The site on phage baseplate assembly protein V, from an unclassified Streptomyces, posed a problem of matching greasy and polar surfaces at once. Aromatic and aliphatic side chains projected from its strands, while the surrounding loops mixed further nonpolar residues with glycines, serines and exposed backbone. A binder had to cover the hydrophobic groups without leaving buried polar ones short of hydrogen-bond partners.

Target sequence: MNQLGIYFGVVSHTKDPEQRQRVRAKVPQLSGDSPQPWALPAFPGSRVPAIGEEVWIFFAGGDPHSPVYVSSP

Starting antibody Fv: VH: QVQLVQSGAEVKKPGSSVKVSCKASGDNFSRLIISWVRQAPGQGLEWMGGIFIIGGIINYAPKFQDTVTITADKSTNTVYMEMRSLRSEDTAVYYCASILFESGGDGLKSPWGQGTLVTVSS VL: QSALTQPASVSGSPGQSITISCTGTSSDFGPYSFLSWYQQHPGKAPKLMIFDFSGRPSGVSNRFSGSKSGNTASLTISGLQVEDEADYYCSSFNIALFTVVFGGGTKLTVL

The two are predicted to dock like this:
């Protein structure tokens, strides 16, 4: 199943248990108040956004299990 | 819903600069991904560069990297494209466009500005 | 990489189906890339017809559909109408590189 497009999200979790600079974000269009799975950064090595920060979320190759976030460097 | 309104047509001499504005209506300016695209008479669409308003992430096509500057003013919901060292081959319609717009309950929008004709003639 | 490759022109009669192809590199069709189709009538700004390879915006007729296979995207227009006569561009946005490429455009002639 493909999850198409790029979505606005708000960071809800930042303490990535795998320490891969991942965050979870809420994307109300998709899941209301339930956060998406841990998302990888589109720009690895950039700063990790804070809780409450606005990000773009998309799904690599359309895979709903592979969210990716875009934020300020 | 977002609408993009551009500044009016310009006539310029070679070697001068032009700064085209693109004003977004509505409350969603920070969510926009804005691209600048030009179209010379009878030609196709050519990407010049763009900006993620979130975080101020800017990039340019290599052809335009040395002559184009894209900026944003969040207080006026406006994105600017300035092109320097104009040549006659830069005569074109210049568009601002939202590359991808979020899909929401209001329906998907991917607005383009109306275009700004820039004529460069000696 | 350079521009996406589209045929220069395609034609069809009212009521027929036609397909416009758009071929690029693996980077243009990868998991961080979003391919769109735009319709442009003379003197008008382009209008988004298809996003993310196959998504259709609200307000766009279901006669328009998008698909991909390998490094080729296809725009299919069924039940062709005279007003579908326009130029059509594919465009790939790579969000990881923040780059956009356009195809050269395809002129669709109806009848």
């Amino acid at each position: 199943m493909n999850q198409l497009g790029i979505y606005f999200g708000v960071v809800s979790h930042t303490k990535d248990p795998e320490q891969r600079q991942r965050v979870r974000a809420k994307v109300p269009q998709l899941s209301g108040d339930s956060p998406q799975p841990w998302a990888l950064p589109a720009f690895p090595g950039s700063r990790v956004p804070a809780i409450g920060e606005e990000v773009w979320i998309f799904f690599a190759g359309g895979d709903p299990h592979s969210p990716v976030y875009v934020s300020s460097p | 819903q977002v609408q993009l309104v551009q500044s009016g047509a310009e006539v310029k001499k070679p070697g001068s600069s032009v700064k085209v504005s693109c004003k977004a209506s509505g409350d969603n300016f920070s969510r926009l991904i804005i691209s600048w695209v030009r179209q010379a008479p009878g030609q196709g669409l050519e990407w010049m560069g763009g900006i993620f308003i979130i975080g101020g992430i800017i990039n340019y096509a290599p052809k335009f990297q040395d002559t184009v500057t894209i900026t944003a003013d969040k207080s006026t919901n406006t994105v600017y494209m300035e092109m320097r060292s104009l040549r006659s081959e830069d005569t074109a319609v210049y568009y601002c466009a939202s590359i991808l717009f979020e899909s929401g309950g209001d329906g998907l929008k991917s607005p383009w500005g109306q275009g700004t004709l820039v004529t460069v003639s000696s | 990489q350079s521009a996406l490759t589209q045929p220069a022109s395609v034609s069809g009669s009212p009521g027929q189906s036609i397909t416009i192809s758009c071929t690029g590199t693996s980077s243009d069709f990868g998991p961080y890339s979003f391919l769109s189709w735009y319709q442009q009538h003379p003197g008008k700004a382009p209008k988004l017809m298809i996003f993310d390879f196959s998504g259709r915006p609200s307000g766009v007729s279901n006669r328009f559909s998008g698909s991909k296979s390998g490094n080729t995207a296809s725009l299919t227009i069924s039940g062709l109408q005279v007003e579908d006569e326009a130029d059509y561009y594919c465009s790939s946005f790579n969000i990881a590189l923040f780059t956009v490429v356009f195809g050269g455009g395809t002129k669709l002639t109806v009848l």

All structures and outcomes here were computed rather than measured, so real binding may differ. Numbering runs sequentially along each chain, not by an antibody scheme. Binder residues are marked VH or VL, and unmarked residues belong to the target.

In the starting design, VH CDR-H1 and CDR-H2 gathered around Trp56, and VH Leu100 lay against Ile6. The VL loops covered Leu4 to Ile6, Phe58, Val68 and Val70, with hydrogen bonds to the backbone at Gly5 and Gly61. Each trial added mutations to the reference, meaning the best design up to that point, and was judged against it.

In the VH I54F/G55K variant, predicted recognition of the target was improved over the starting design. Both positions lie in CDR-H2. VH Ile54 had rested on Glu54 and Trp56, and the phenylalanine extended that coverage to Val55, Ser71 and Ser72. VH Gly55 had only grazed the target, whereas the lysine lay along Phe43 and Val70 and hydrogen-bonded to Ser46 and the Ser71 backbone. Lysine's hydrocarbon stem and polar tip plausibly suited this mixed surface, though either mutation could have supplied the gain. This variant became the reference.

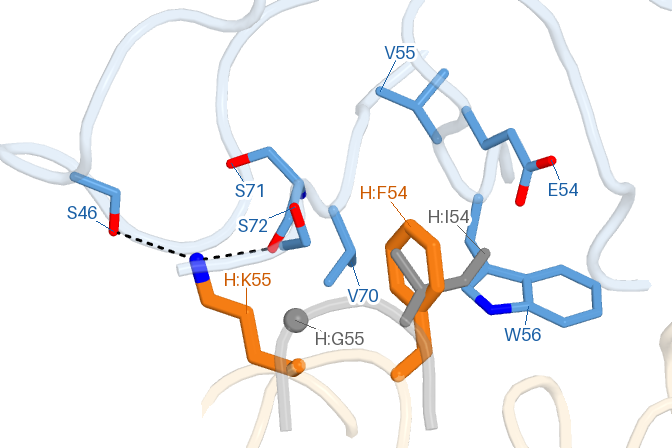
VH I54F/G55K near Ser46, Glu54, Trp56 and Val70 to Ser72, with old side chains in gray, new ones in orange and target residues in blue. In every panel, a dashed line is a polar contact in that particular model; the discussion ignores those that don't recur across predictions.

For VH F54S with VL P31F, the computed verdict was neutral. The serine kept only faint contact with Glu54 and Trp56. In CDR-L1, VL Pro31 had packed on Ala60 and made a backbone hydrogen bond with Gly61, while the phenylalanine settled on Phe58 and Val68 instead. New hydrophobic packing by VL may have offset the loss from VH. The reference stayed as it was.

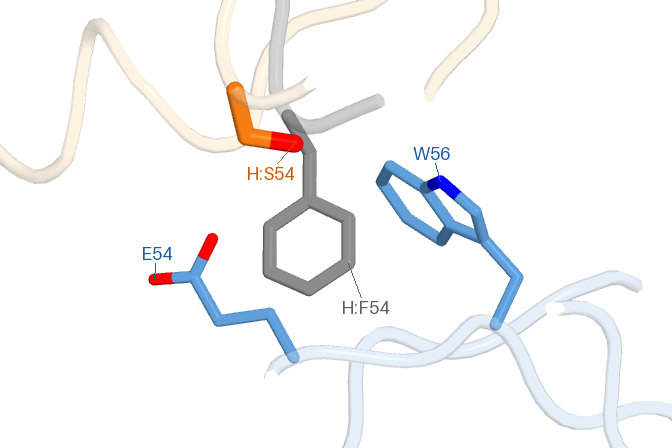
VH F54S beside Glu54 and Trp56, with the old binder laid onto the new pose.

VH F101W with VL Y32P/I95M was predicted to impair binding severely. In CDR-H3, VH Phe101 had packed on Gly5 and Ile6, but the bulkier tryptophan merely brushed Ile6. VL Tyr32 in CDR-L1 had spanned Ala42, Phe58 and Val68, of which proline retained only Phe58. The methionine in CDR-L3 moved from Phe58 to Ile6, Trp56 and Val70, apparently too little to repay the lost aromatic packing. None was kept.

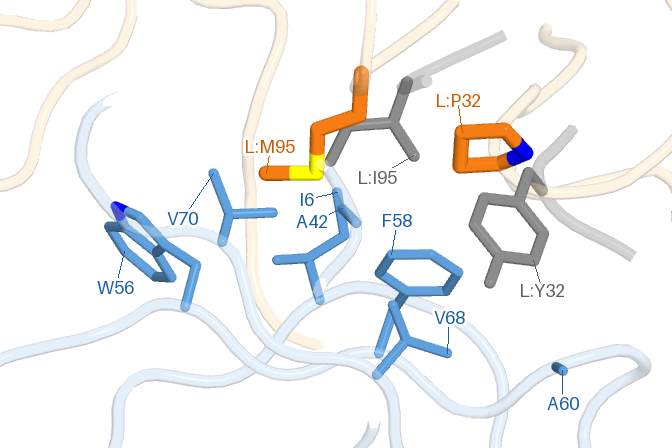
VL Y32P/I95M among Ile6, Ala42, Trp56, Phe58, Val68 and Val70.

For VH F54I with VL P31W, we expected weaker binding than the reference's. The isoleucine touched Phe8, Glu54 and Trp56 but gave up Val55, Ser71 and Ser72. The tryptophan packed on Ala60 without the proline's backbone bond to Gly61, and did not reach Phe58 or Val68 as phenylalanine had. This time VL seemed to offer no compensation for a smaller VH side chain, and the pair was dropped.

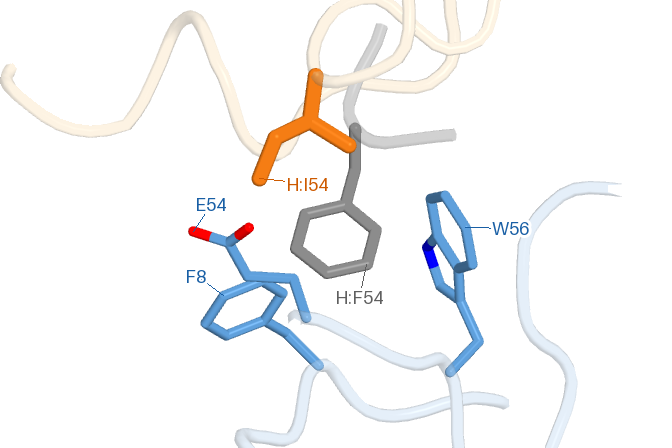
VH F54I beside Phe8, Glu54 and Trp56, with the old binder laid onto the new pose.

With VH I57R and VL F34G, modelled recognition was far poorer than in the reference. The arginine in CDR-H2 packed on Phe43, as the isoleucine had. Glycine removed the CDR-L1 ring that had covered Ile6 and Phe58, probably leaving a gap over hydrophobic surface. VH Lys55 also shifted, gaining a salt bridge to Glu53 but approaching the like-charged Arg47. Neither mutation was retained.

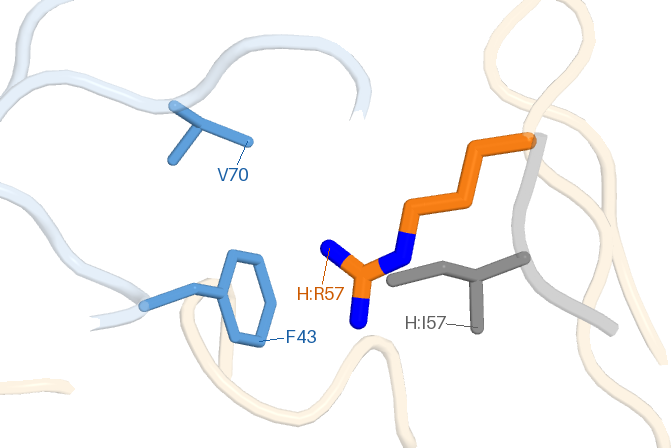
VH I57R with Phe43 and Val70.

Looking at VL D52Y/G55E, the predicted verdict was strongly unfavorable. In CDR-L2, VL Asp52 had packed on Leu4 and hydrogen-bonded to the Gly5 backbone. Tyrosine kept Leu4 but bonded to the backbone of Gly61 and Gly62 instead, and the glutamate packed on Leu4, which glycine had hardly reached. Across the interface, VH Lys55 lost Phe43 and Ser46. The added bulk may have disturbed the overall fit despite the new local contacts, and the reference was unchanged.

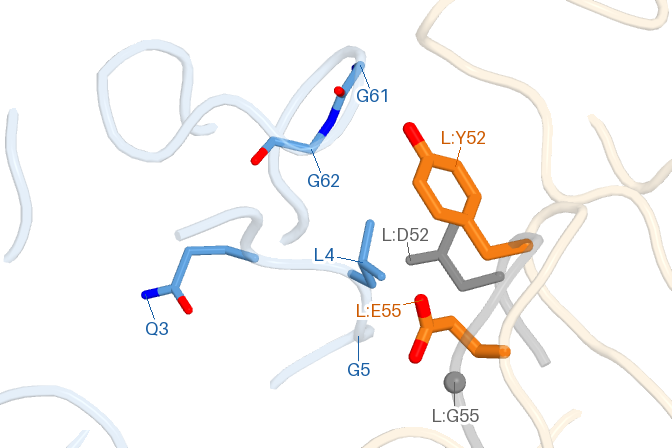
VL D52Y/G55E near Gln3, Leu4, Gly5, Gly61 and Gly62.

VH I57N with VL F34Y/D52S probably impaired binding, according to the prediction. The short, polar asparagine all but lost the isoleucine's contact with Phe43. The tyrosine preserved the packing on Ile6 and Phe58, while the serine bonded to the backbone of Leu4 in place of Gly5. Poorer cover of Phe43 and the shifted hydrogen bond were both possible causes. The set was discarded.

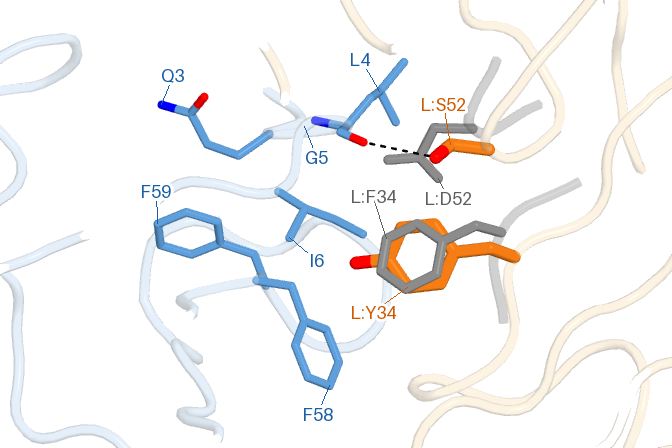
VL F34Y/D52S beside Gln3 to Ile6, Phe58 and Phe59.

For VH N28S/I57M with VL A96L, binding was expected to be stronger than the reference's. VH position 28 in CDR-H1 made no lasting contact before or after, and the methionine maintained the packing on Phe43. In CDR-L3, VL Ala96 had only skimmed Ala42 and Phe43, whereas leucine was long enough to pack on Phe43. VH Ile33 also gained contact with Trp56. Fuller nonpolar cover was a reasonable explanation, although no mutation was tested alone. All three passed into the new reference.

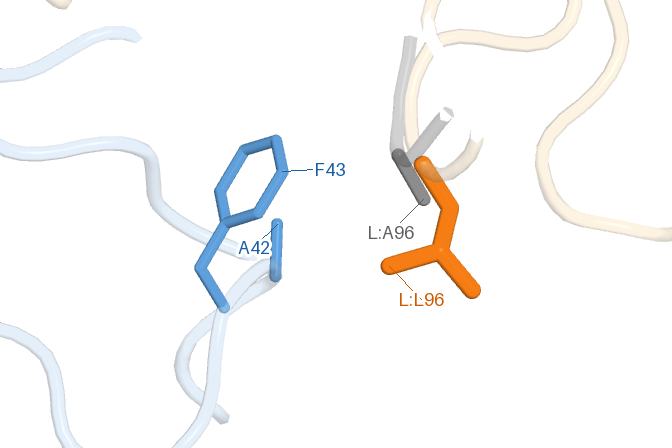
VL A96L beside Ala42 and Phe43.

In the variant combining VH L108V and VL P31R, computed recognition was improved over the reference. Neither residue at VH position 108 in CDR-H3 engaged the target steadily. The arginine preserved the proline's Ala60 packing and Gly61 backbone bond, and added packing on Gly61 and a hydrogen bond to Ser66. A long hydrogen-bond donor seemed well matched to this open loop, though an indirect effect of the valine could not be excluded. Both were carried forward.

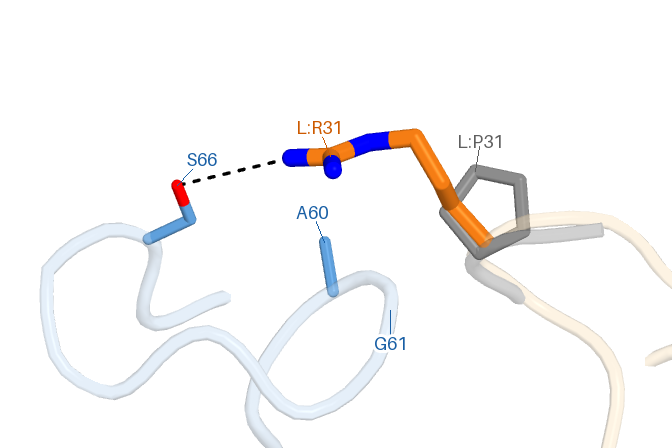
VL P31R with Ala60, Gly61 and Ser66.

The predicted verdict on VH E102W with VL F51L was unfavorable. VH Glu102 in CDR-H3 had lightly touched Ile6, Phe8 and Gln29, and the tryptophan packed on Tyr7. The framework residue VL Phe51 had rested on Leu4, but leucine there only grazed Gly5. Uncovering Leu4 may have cost more than reaching Tyr7 returned, so the reference stood.

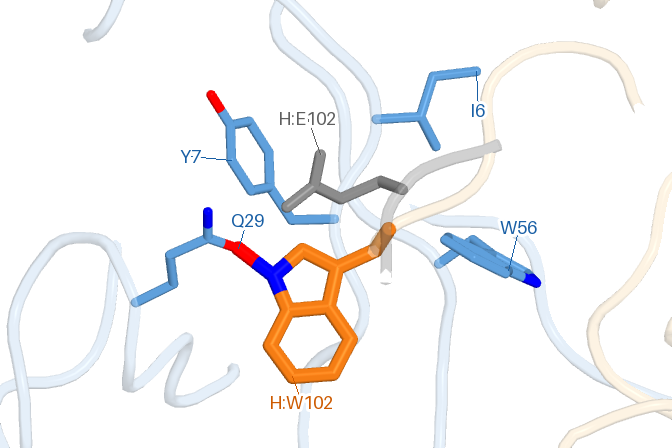
VH E102W near Ile6, Tyr7, Gln29 and Trp56.

VL R31W/Y32G was predicted to impair binding. The tryptophan packed on Phe58, Ala60 and Val68 but lacked the arginine's hydrogen bonds to Gly61 and Ser66. Glycine surrendered the tyrosine's packing on Ala42, Phe58 and Val68. The new ring thus took over part of its neighbor's role, which evidently did not make up for both losses. The pair was not kept.

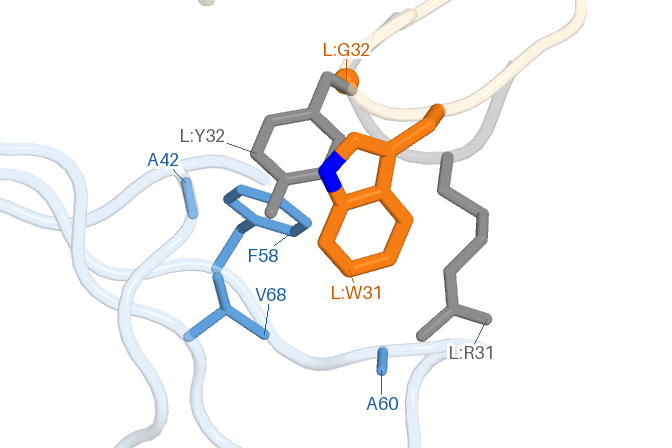
VL R31W/Y32G near Ala42, Phe58, Ala60 and Val68, with the old binder laid onto the new pose.

For VH K55R with VL G55D/I95F, we expected binding to be far weaker than the reference's. VH Lys55 had been lying on Phe43 and Val70, VL Ile95 on Phe58, and VL Gly55 just within reach of Leu4. Every replacement was bulkier, so crowding was conceivable, but the variant could not be placed reliably on the target and no new contacts could be read. It was set aside.

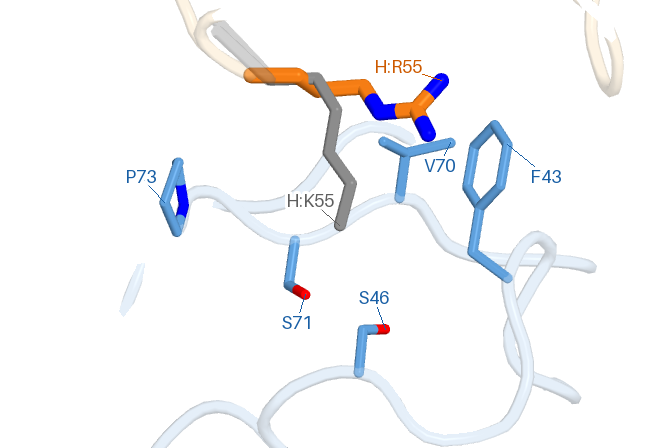
VH K55R near Phe43, Ser46, Val70, Ser71 and Pro73, with the variant laid onto the earlier design's pose.

In the VH R31K/F54G/E102T variant, predicted recognition was much poorer than in the reference. VH Arg31 in CDR-H1 had packed on Phe8 and formed a salt bridge with Glu54, and lysine kept only the packing. Glycine abolished the contacts of VH Phe54, which by then covered Phe8, Val55, Trp56, Ser71 and Ser72. The threonine remained as marginal as the glutamate. Losing the ring and the adjacent charge pair together was the likely cause, and nothing was retained.

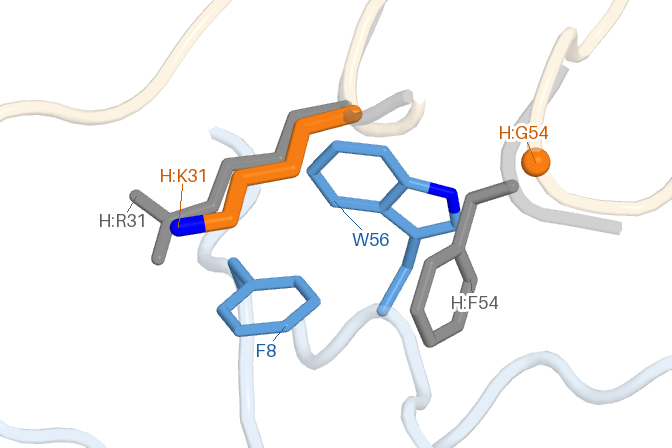
VH R31K/F54G beside Phe8 and Trp56, with the old binder laid onto the new pose.

Looking at VH I33R with VL D52Y/L96P, the computed verdict was strongly unfavorable. In the reference, VH Ile33 in CDR-H1 had no steady contact, VL Asp52 held Leu4 and the Gly5 backbone, and VL Leu96 now rested on Ala42. No trustworthy pose emerged for the variant, so contacts could not explain the result. VL D52Y had now appeared in two large losses, though never alone. The reference was kept.

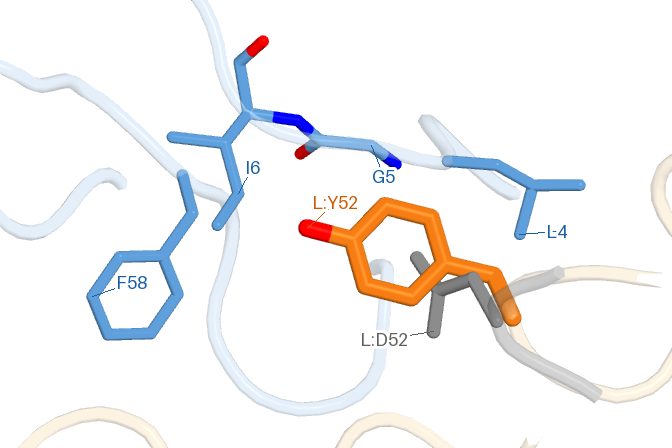
VL D52Y near Leu4, Gly5, Ile6 and Phe58, with the variant laid onto the earlier design's pose.

VL F34Y/F51N probably impaired binding greatly, going by the model. The tyrosine kept Ile6 and Phe58 and added packing and a hydrogen bond at the Gly5 backbone. The asparagine lost the hold of VL Phe51 on Leu4. As with VL F51L, removal of that ring accompanied a decline, although an unseen cost of the tyrosine's hydroxyl remained possible. Both mutations were dropped.

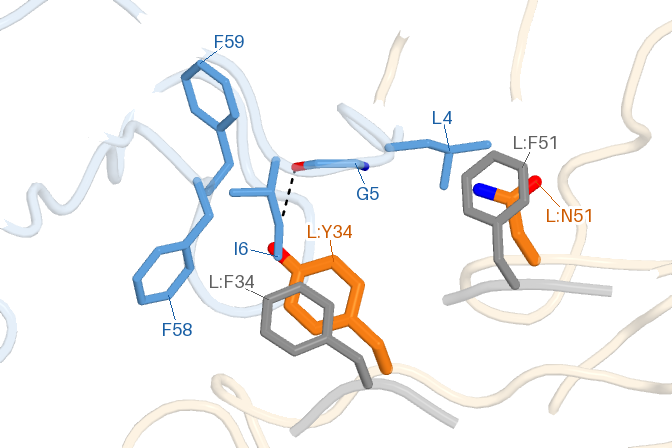
VL F34Y/F51N beside Leu4, Gly5, Ile6, Phe58 and Phe59.

For the VH F54T/G104N variant, expected binding was far weaker than the reference's. Threonine reduced the broad footprint of VH Phe54 to a light touch on Glu54, while the asparagine in CDR-H3 only skimmed Gln29, as glycine had. The VH Arg31 salt bridge and the VH Lys55 packing also disappeared, suggesting that the ring helped position its neighbors. The variant was not adopted.

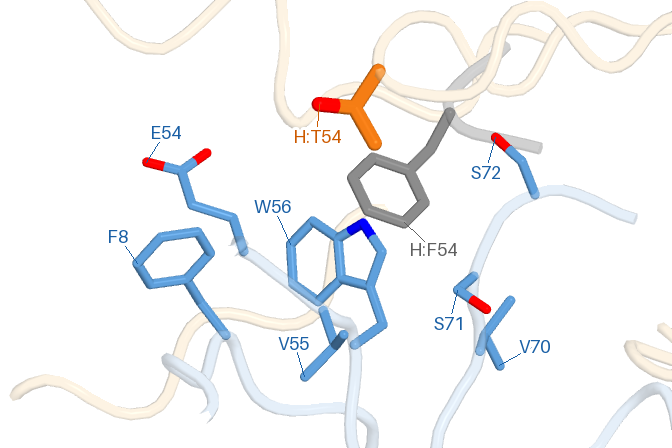
VH F54T among Phe8, Glu54 to Trp56 and Val70 to Ser72.

With VH R31Y/F52L and VL L96W, modelled recognition fell far below that of the reference. The tyrosine kept Phe8 and gained packing and a backbone hydrogen bond with Trp56, but forfeited the Glu54 salt bridge. In CDR-H2, leucine scarcely reached Trp56 and Val70, which VH Phe52 had covered. The tryptophan added Pro44 to the Ala42 contact. These peripheral gains apparently could not replace the central packing and charge pair, and the reference stayed.

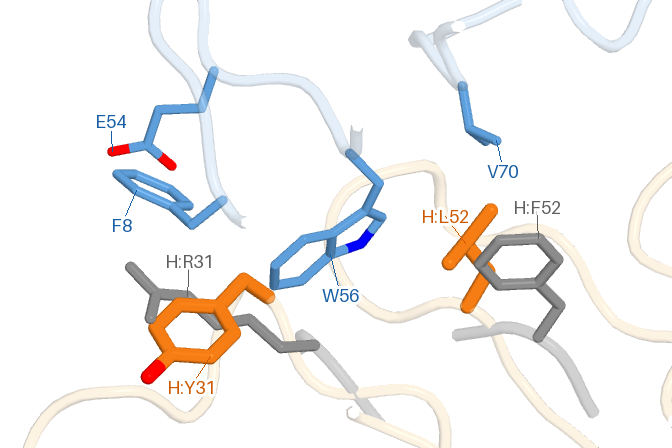
VH R31Y/F52L near Phe8, Glu54, Trp56 and Val70.

The best design overall carried VH N28S/I54F/G55K/I57M/L108V and VL P31R/A96L. It was predicted to bind far better than the starting design, with a confidently modelled interface.

Final sequence: VH: QVQLVQSGAEVKKPGSSVKVSCKASGDSFSRLIISWVRQAPGQGLEWMGGIFIFKGMINYAPKFQDTVTITADKSTNTVYMEMRSLRSEDTAVYYCASILFESGGDGVKSPWGQGTLVTVSS VL: QSALTQPASVSGSPGQSITISCTGTSSDFGRYSFLSWYQQHPGKAPKLMIFDFSGRPSGVSNRFSGSKSGNTASLTISGLQVEDEADYYCSSFNILLFTVVFGGGTKLTVL

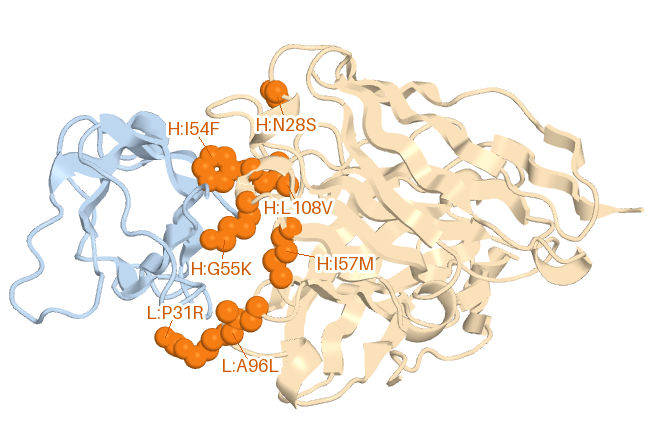
The whole final complex, with the target in pale blue, the binder in pale orange and side chains that differ from the start as orange spheres.

Because mutations always came in groups, preferences at single positions remained inferences. The predictions favored aromatic cover of the target's hydrophobic face, with VH Phe52 and Phe54 around Trp56, VL Tyr32 and Phe34 over Phe58 and its neighbors, and VL Phe51 on Leu4. Aliphatic side chains filled in around them: VH Met57 on Phe43, VH Leu100 on Ile6, VL Ile95 on Phe58 and VL Leu96 on Ala42. At the rim, they favored long basic residues that could pack as well as make polar contacts, namely VH Arg31 at Phe8 and Glu54, VH Lys55 at Phe43 and Val70, and VL Arg31 at Gly61 and Ser66, along with the compact VL Asp52 at the Gly5 backbone.

They disfavored shrinking those aromatic residues, the one neutral case being VH F54S paired with new packing from VL P31F. Tyrosine at VL position 52 and tryptophan at any position tried appeared only in variants predicted to bind less well. Extra contacts from a bulkier side chain were generally a poor trade when existing packing or hydrogen bonds were lost.